The target is a peptidylprolyl isomerase from Clostridium, possibly one domain of it: MENKVLAIVNGGKITEKDIERSLLRFPQETQDHYKTEEGKKEFLDQMINFELIYNYALDGDMKSDADYIEQMHLIEKDILIQTGVKNIMSDINITEEELENYYKENIQMFKSEETASAKHILVDTLEQMKEIKLEITNGMSFEEAAKKYSKCPSAAQGGSLGSFTRGRMVPEFEKVAFELKVGEISEPVKTQFGYHLIQLDEKSAGNVKTLEESRPMIAENISHQKQNEKYISTVTELKDKYKVEIK

The starting design is a 67-residue minibinder: MSKEKEELYKKFIKLFDEKIEELEDKLENLPPGYILDAIKLVNEIRERKIGKFMVILMYIYDKLKSQ

Computed backbone of the complex, before any changes:
């Protein structure tokens, strides 16, 4: 792509790329206005005016102005400090071992809970439950049996308990529910409430983001930790190298 | 200068003010250890302020030129 010269002011060129670079200072919404042919001409007029003022200031020896000298010193110092900090940070590297150790040491950040979804039937006696299980084996659906026989309020929904995590159900029930295969119906389970028959509908192992899935976030966290450490350690070393006197 | 163009300049100046405020808020709320991010934000704020100055002078020039 050609970099077209749009104007020459006292030998200084104003190019299409000069306009594009200057427009990057503008909010995105405003840039579209000045990127049109009409808008570019308006922007060019202003850049010409600035170049004229720049030349006027140079010819008037305005680099000797006390306010100019003070501002240039402050700006130069600020930029040099920023350059120094960027150089200090340029040695920061993140190793594969560091990523792996971060992942292992912080594994809880990458885990979600195991869940199960189940149905159950609750009755008072083992004998009654054995009869119900036989009916299911002979063709009655678990849901029909739950509606017909179960003493739990879940009977109205075919015995459905929805999804649950560990720690939500009585221990005897929970142990069996999480040991079943999907679709499997348990043996009768004794609890303080009576006898349960449990069918597992779904089981979702907890989701654990892998190291590879987590790598960008881990790298960012390690980078920020290293920047803080590097800044502090470098400043501490520099206090040994350069004399500091507080008055 | 038309009424529409004067309102456009005022809108642009307002957009600069809003963006500068957004960037300054981000800088103020940076956590420890975000040193390179802080440098980037400081420089971005400076660039936006220079852009705002340019638009103000464009507004002034166009207003005076049309008289």
């Amino acid at each position: 792509m050609e970099n077209k010269v749009l104007a020459i002011v006292n030998g200084g060129k104003i190019t299409e790329k000069d306009i594009e670079r200057s427009l990057l200072r503008f909010p995105q919404e405003t840039q579209d206005h000045y990127k049109t042919e009409e808008g570019k001409k308006e922007f060019l007029d202003q850049m010409i005016n600035f170049e004229l003022i720049y030349n006027y200031a140079l010819d008037g020896d305005m680099k000797s102005d006390a306010d100019y000298i003070e501002q240039m010193h402050l700006i130069e110092k600020d930029i040099l400090i920023q350059t120094g900090v960027k150089n200090i940070m340029s040695d920061i590297n993140i190793t594969e071992e560091e990523l792996e150790n971060y992942y292992k040491e912080n594994i809880q950040m990458f885990k979600s809970e195991e869940t199960a979804s189940a149905k159950h039937i609750l009755v008072d006696t083992l004998e009654q439950m054995k009869e119900i299980k036989l009916e299911i084996t002979n063709g009655m659906s678990f849901e029909e049996a739950a509606k017909k026989y179960s003493k739990c309020p879940s009977a109205a929904q075919g015995g459905s308990l929805g999804s649950f995590t560990r720690g939500r159900m009585v221990p005897e029930f929970e142990k069996v529910a999480f040991e079943l295969k999907v679709g499997e119906i348990s043996e009768p389970v004794k609890t303080q409430f009576g006898y349960h028959l449990i069918q597992l509908d779904e089981k979702s192992a907890g989701n654990v983001k892998t190291l590879e899935e987590s790598r960008p976030m881990i790298a960012e966290n390690i980078s920020h930790q290293k920047q803080n450490e590097k800044y502090i350690s470098t400043v501490t070393e520099l206090k040994d190298k350069y004399k500091v006197e507080i008055k | 200068m038309s009424k529409e163009k004067e309102e456009l300049y005022k809108k642009f100046i307002k957009l600069f003010d809003e963006k500068i405020e957004e960037l300054e808020d981000k800088l103020e709320n940076l956590p420890p250890g975000y040193i390179l991010d802080a440098i980037k934000l400081v420089n971005e704020i400076r660039e936006r302020k220079i852009g705002k100055f340019m638009v103000i002078l464009m507004y002034i020039y166009d207003k005076l030129k049309s008289q």

The site is mostly helical, with a loop at Phe26 and Pro27. The binder's first helix lies against that loop and the target's Thr30, His33 and Tyr34. Its second helix runs from the target's Met89 and Gln227, past Arg25, to Phe43 and Phe50. All structures and outcomes here are computed rather than measured, with each effect taken from a comparison of predicted interfaces.

The first variant changes binder Lys40 to Asp and performs on a par with the start in silico. Neither side chain makes a lasting contact with the target from this spot on the second helix, which probably explains why reversing the charge matters so little. The start remains the running best.

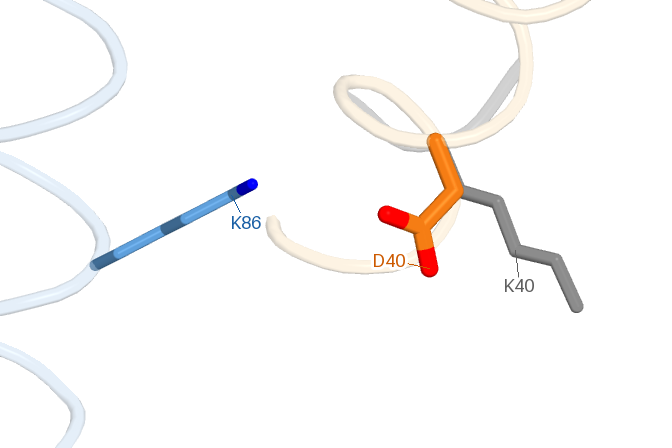
Lys40 to Asp near target Lys86, with the old side chain in gray, the new one in orange and the target in blue. Throughout, dashed lines are the polar contacts of just the one model drawn; the text counts only contacts that most of the models share.

Changing Met54 to Leu on the binder's second helix also leaves the prediction about level. Methionine rests against the target's Phe43 and Phe50, while the shorter, branched leucine keeps only Phe50. Contacts appear elsewhere, including a hydrogen bond from binder Asp62 to target Gln46, but there is no net benefit and Met54 stays.

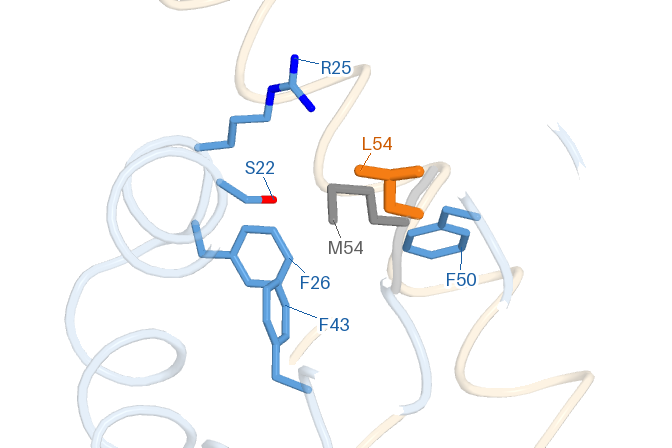
Met54 to Leu, with target Ser22, Arg25, Phe26, Phe43 and Phe50.

On the first helix, Phe16 to His roughly matches the running best. Histidine sits against the target's Phe26 and Pro27 as phenylalanine does, so a smaller, more polar ring seems able to do the same job. The change is not kept.

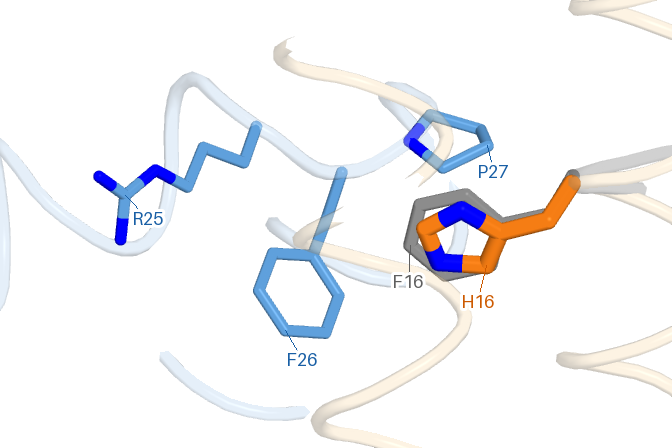
Phe16 to His beside target Arg25, Phe26 and Pro27.

Val55 to Leu, on the second helix, outperforms the running best in silico. Both residues touch target Phe26, and leucine's extra carbon may fill the space beside that ring more snugly. Binder Lys11 also gains a salt bridge to target Glu29, and binder Arg48 gains hydrogen bonds to the target backbone at Arg25 and Phe26, so the benefit could be partly indirect. Leu55 is carried forward.

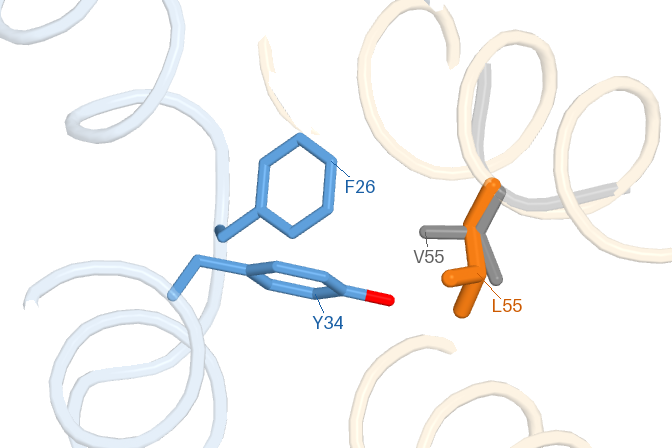
Val55 to Leu, with target Phe26 and Tyr34.

With Met58 to Thr, one turn further along, the binder underperforms in silico. Methionine's long, flexible side chain reaches the target's Tyr34, Phe43 and Gln46. Threonine touches only Gln46, to which it forms a hydrogen bond, and binder Lys11 loses its salt bridge. The new polar contact is apparently a poor trade for packing against two aromatic rings, so Met58 stays.

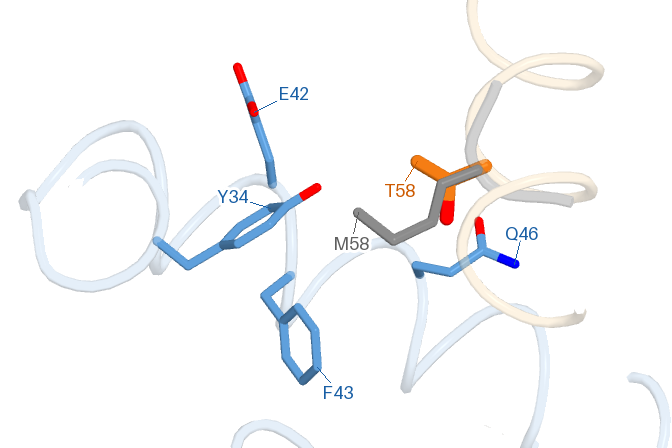
Met58 to Thr among target Tyr34, Glu42, Phe43 and Gln46.

The variant with Arg48 to Phe, also on the second helix, outperforms the running best in silico. Arginine forms hydrogen bonds to the backbone of target Arg25 and Phe26, whereas phenylalanine lies against both residues and Pro27. A ring plausibly suits this loop because it covers nonpolar surface, and the change also removes a positive charge beside target Arg25. Elsewhere, binder Phe53 picks up target Phe50, and binder Leu55 reaches target Tyr34. Phe48 joins Leu55 in the running best.

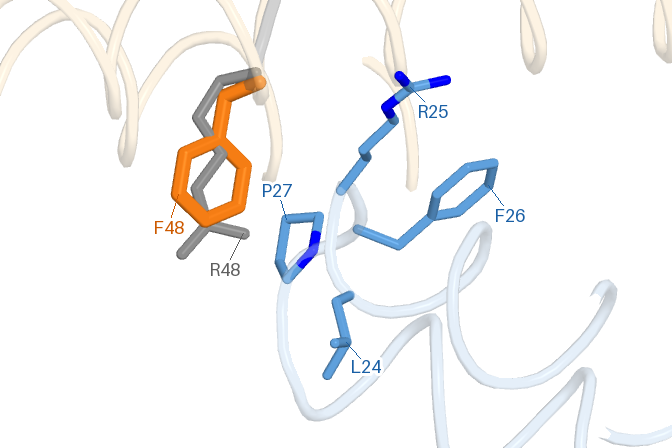
Arg48 to Phe, with target Leu24, Arg25, Phe26 and Pro27.

Near the binder's C-terminus, Tyr61 to Met makes no appreciable difference in silico. The tyrosine only grazes target Asn49, and methionine finds no consistent partner, so there seems to be little to lose here. Tyr61 is retained.

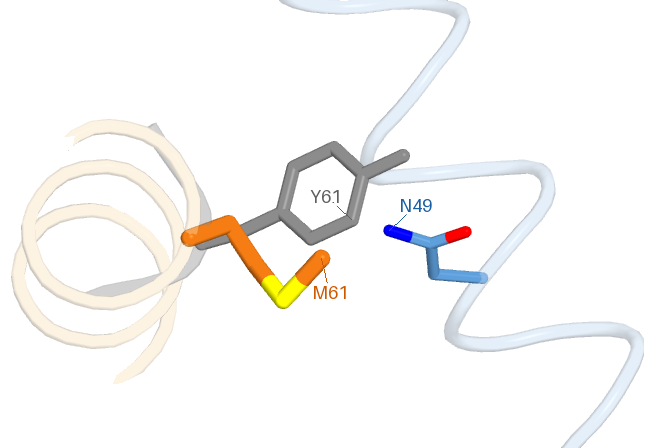
Tyr61 to Met near target Asn49.

Back on the first helix, Phe12 to Gln underperforms the running best in silico. Phenylalanine nestles among the target's Thr30, His33 and Tyr34, but glutamine holds on to Thr30 alone. A flexible polar amide is probably a poor substitute for a broad ring next to those two aromatic side chains. The change is dropped.

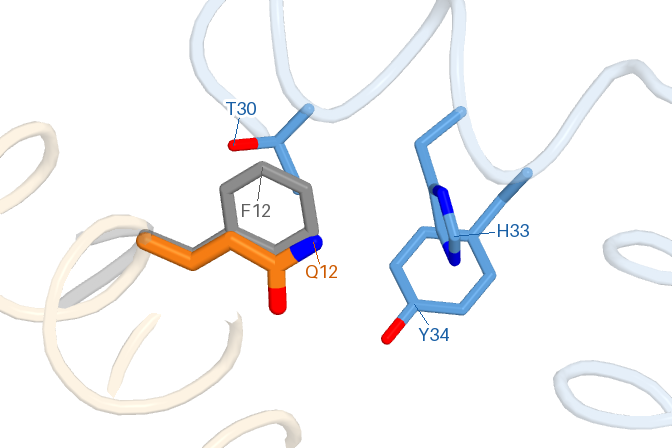
Phe12 to Gln, with target Thr30, His33 and Tyr34.

At the same position, Phe12 to Ala likewise underperforms in silico. The remaining methyl group just brushes target Thr30, and binder Leu55 loses touch with target Tyr34, although other contacts appear. Since both a polar and a small nonpolar replacement fall short, the size and shape of the ring are likely what count. Phe12 stays.

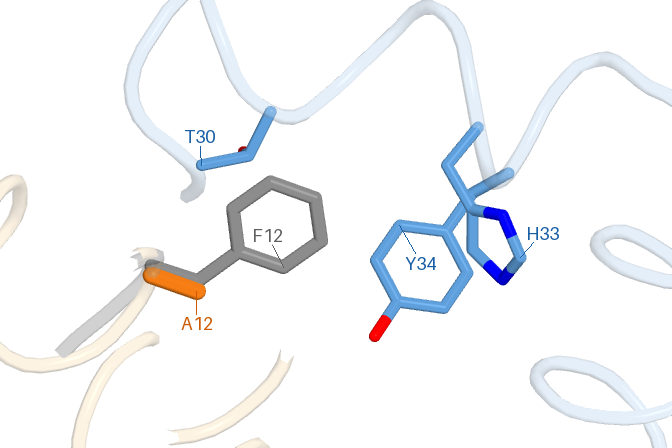
Phe12 to Ala, with target Thr30, His33 and Tyr34.

Changing the binder's own Tyr34 to Asn, in the loop between its helices, comes out about even. Each side chain touches target His224 and forms a hydrogen bond with it. Asparagine seems to supply what is needed without a ring, but it offers no advantage and is not adopted.

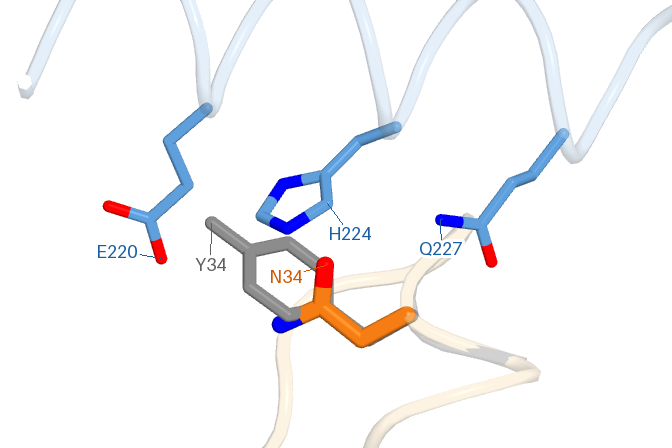
Binder Tyr34 to Asn, with target Glu220, His224 and Gln227.

Leu36 to Tyr, near the start of the second helix, underperforms in silico. Leucine fits against the target's Lys86, Met89 and Gln227, and its backbone forms a hydrogen bond to Gln227. Tyrosine keeps Lys86 and Met89 but loses both interactions with Gln227, perhaps because the bulkier ring shifts this end of the helix. Leu36 remains.

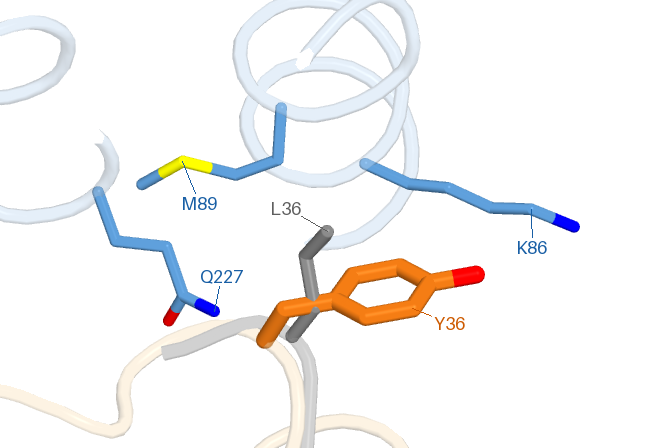
Leu36 to Tyr among target Lys86, Met89 and Gln227.

In the binder's loop, Gly33 to Tyr gives a variant that underperforms the running best in silico. Glycine sits just within reach of the target's His224, Gln227 and Asn228. Tyrosine settles against Asn228, but the backbone hydrogen bond from binder Ile35 to target Gln227 disappears. Glycine's small size or backbone freedom may let the loop approach closely, and it is kept.

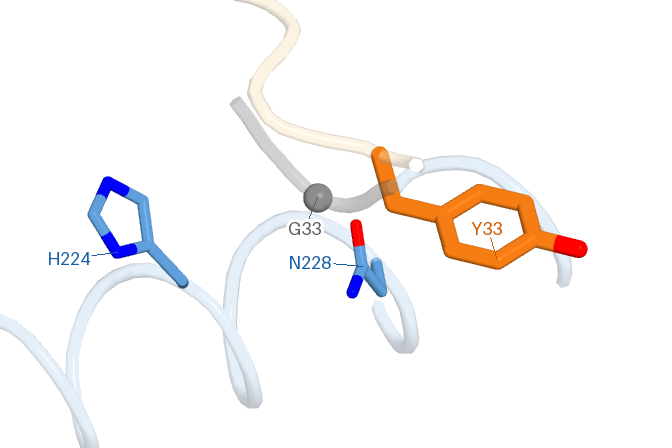
Gly33 to Tyr, with target His224 and Asn228.

Tyr61 to Gln performs much like the running best. Glutamine turns a glancing contact with target Asn49 into a hydrogen bond, but such a bond may gain little if it merely replaces one to water. Together with the methionine variant, this suggests a tolerant position. The running best keeps its tyrosine.

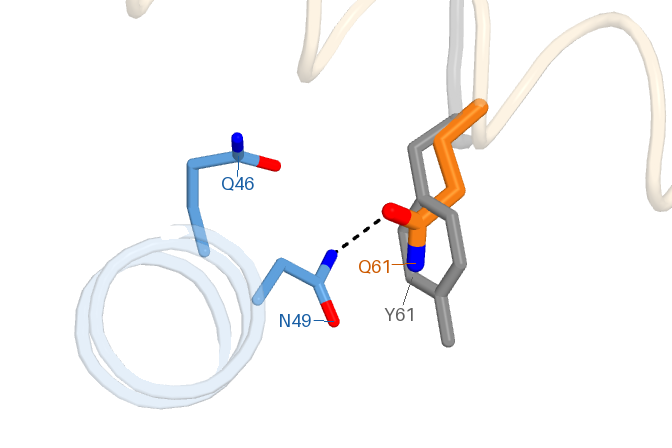
Tyr61 to Gln near target Gln46 and Asn49.

Asp37 to Glu, early in the second helix, is essentially neutral in silico. Aspartate sits near another negative charge, target Glu220, while the longer glutamate loses that pairing and lightly touches target Gln227. Any relief from repulsion seems too small to matter, and Asp37 stays.

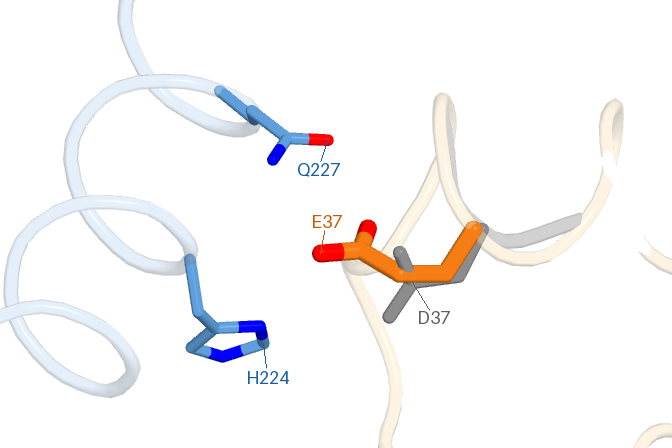
Asp37 to Glu, with target His224 and Gln227.

With Phe16 to Asn on the first helix, the binder outperforms the running best in silico. It trades packing against the target's Phe26 and Pro27 for a hydrogen bond to the backbone of target Arg25. One reading is that binder Phe48 now covers the loop, freeing position 16 to satisfy the backbone as Arg48 once did.

Binder Asp62 also gains a hydrogen bond to target Gln46, while binder Ile35 loses its backbone bond to target Gln227, and binder Phe53 and Met54 lose target Phe50 and Phe43, respectively. These mixed shifts do not fully explain the gain. Asn16 is carried forward.

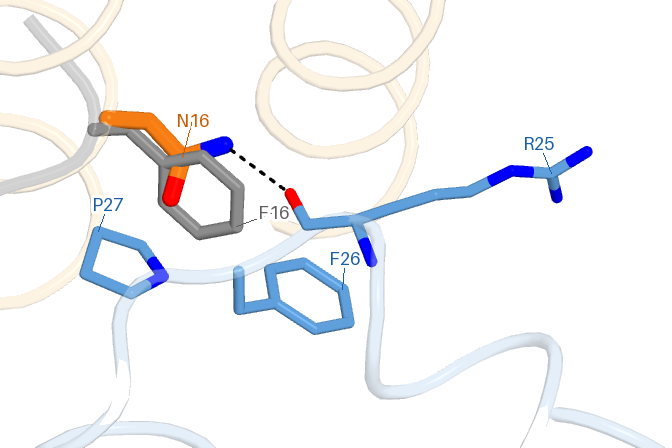
Phe16 to Asn beside target Arg25, Phe26 and Pro27.

Leu55 to Arg, on the second helix, underperforms in silico. Arginine keeps the contact with target Phe26 and adds packing and a hydrogen bond with target Tyr34, while binder Ile35 regains its backbone bond. The contacts alone therefore don't account for the result, though placing a charge in this aromatic patch may cost more than they return. Leu55 stays.

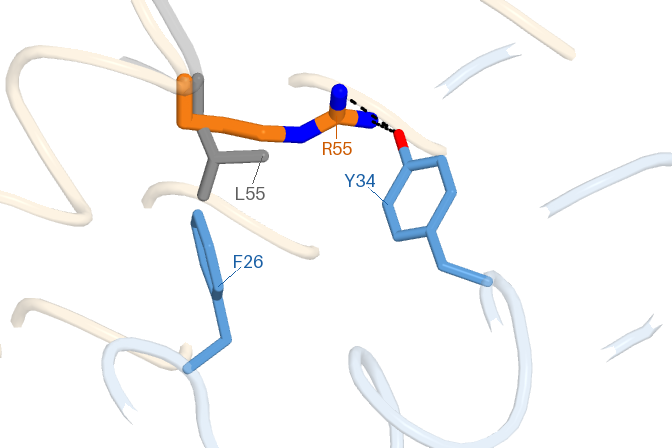
Leu55 to Arg, with target Phe26 and Tyr34.

The best design overall combines Val55 to Leu, Arg48 to Phe and Phe16 to Asn, and it outperforms the start in silico by a wide margin, with a confidently predicted interface: MSKEKEELYKKFIKLNDEKIEELEDKLENLPPGYILDAIKLVNEIREFKIGKFMLILMYIYDKLKSQ

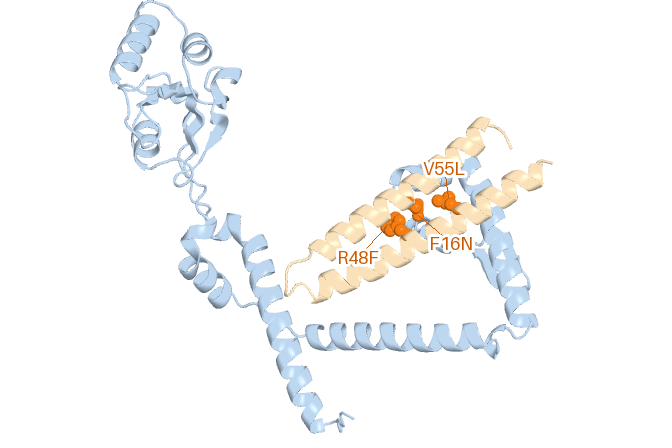
The final complex, with the target in pale blue, the binder in pale orange and the side chains that differ from the start as orange spheres.

Against this target, the predictions favor nonpolar coverage of the Phe26 loop and the aromatic residues around it. On the binder, that means a ring at position 12 for target Thr30, His33 and Tyr34, another at 48 for target Arg25 through Pro27, leucine at 55 for target Phe26, and a long hydrophobic side chain at 58 for target Tyr34 and Phe43. With Phe48 in place, they also favor a small amide at 16 that can bond to the target's backbone.

At the other end of the site, the preference is for glycine at binder position 33 and leucine at 36, close to target Gln227. The final model also has salt bridges from binder Lys5 to target Glu42, binder Lys11 to target Glu29, and binder Glu47 to target Arg21 and Arg25, although no variant tests them directly. Binder positions 34, 37, 40, 54 and 61 tolerate the changes tried. The predictions argue against shrinking 12 or 58, putting a bulky ring at 33 or 36, or placing a positive charge at 55, even when the change adds a hydrogen bond.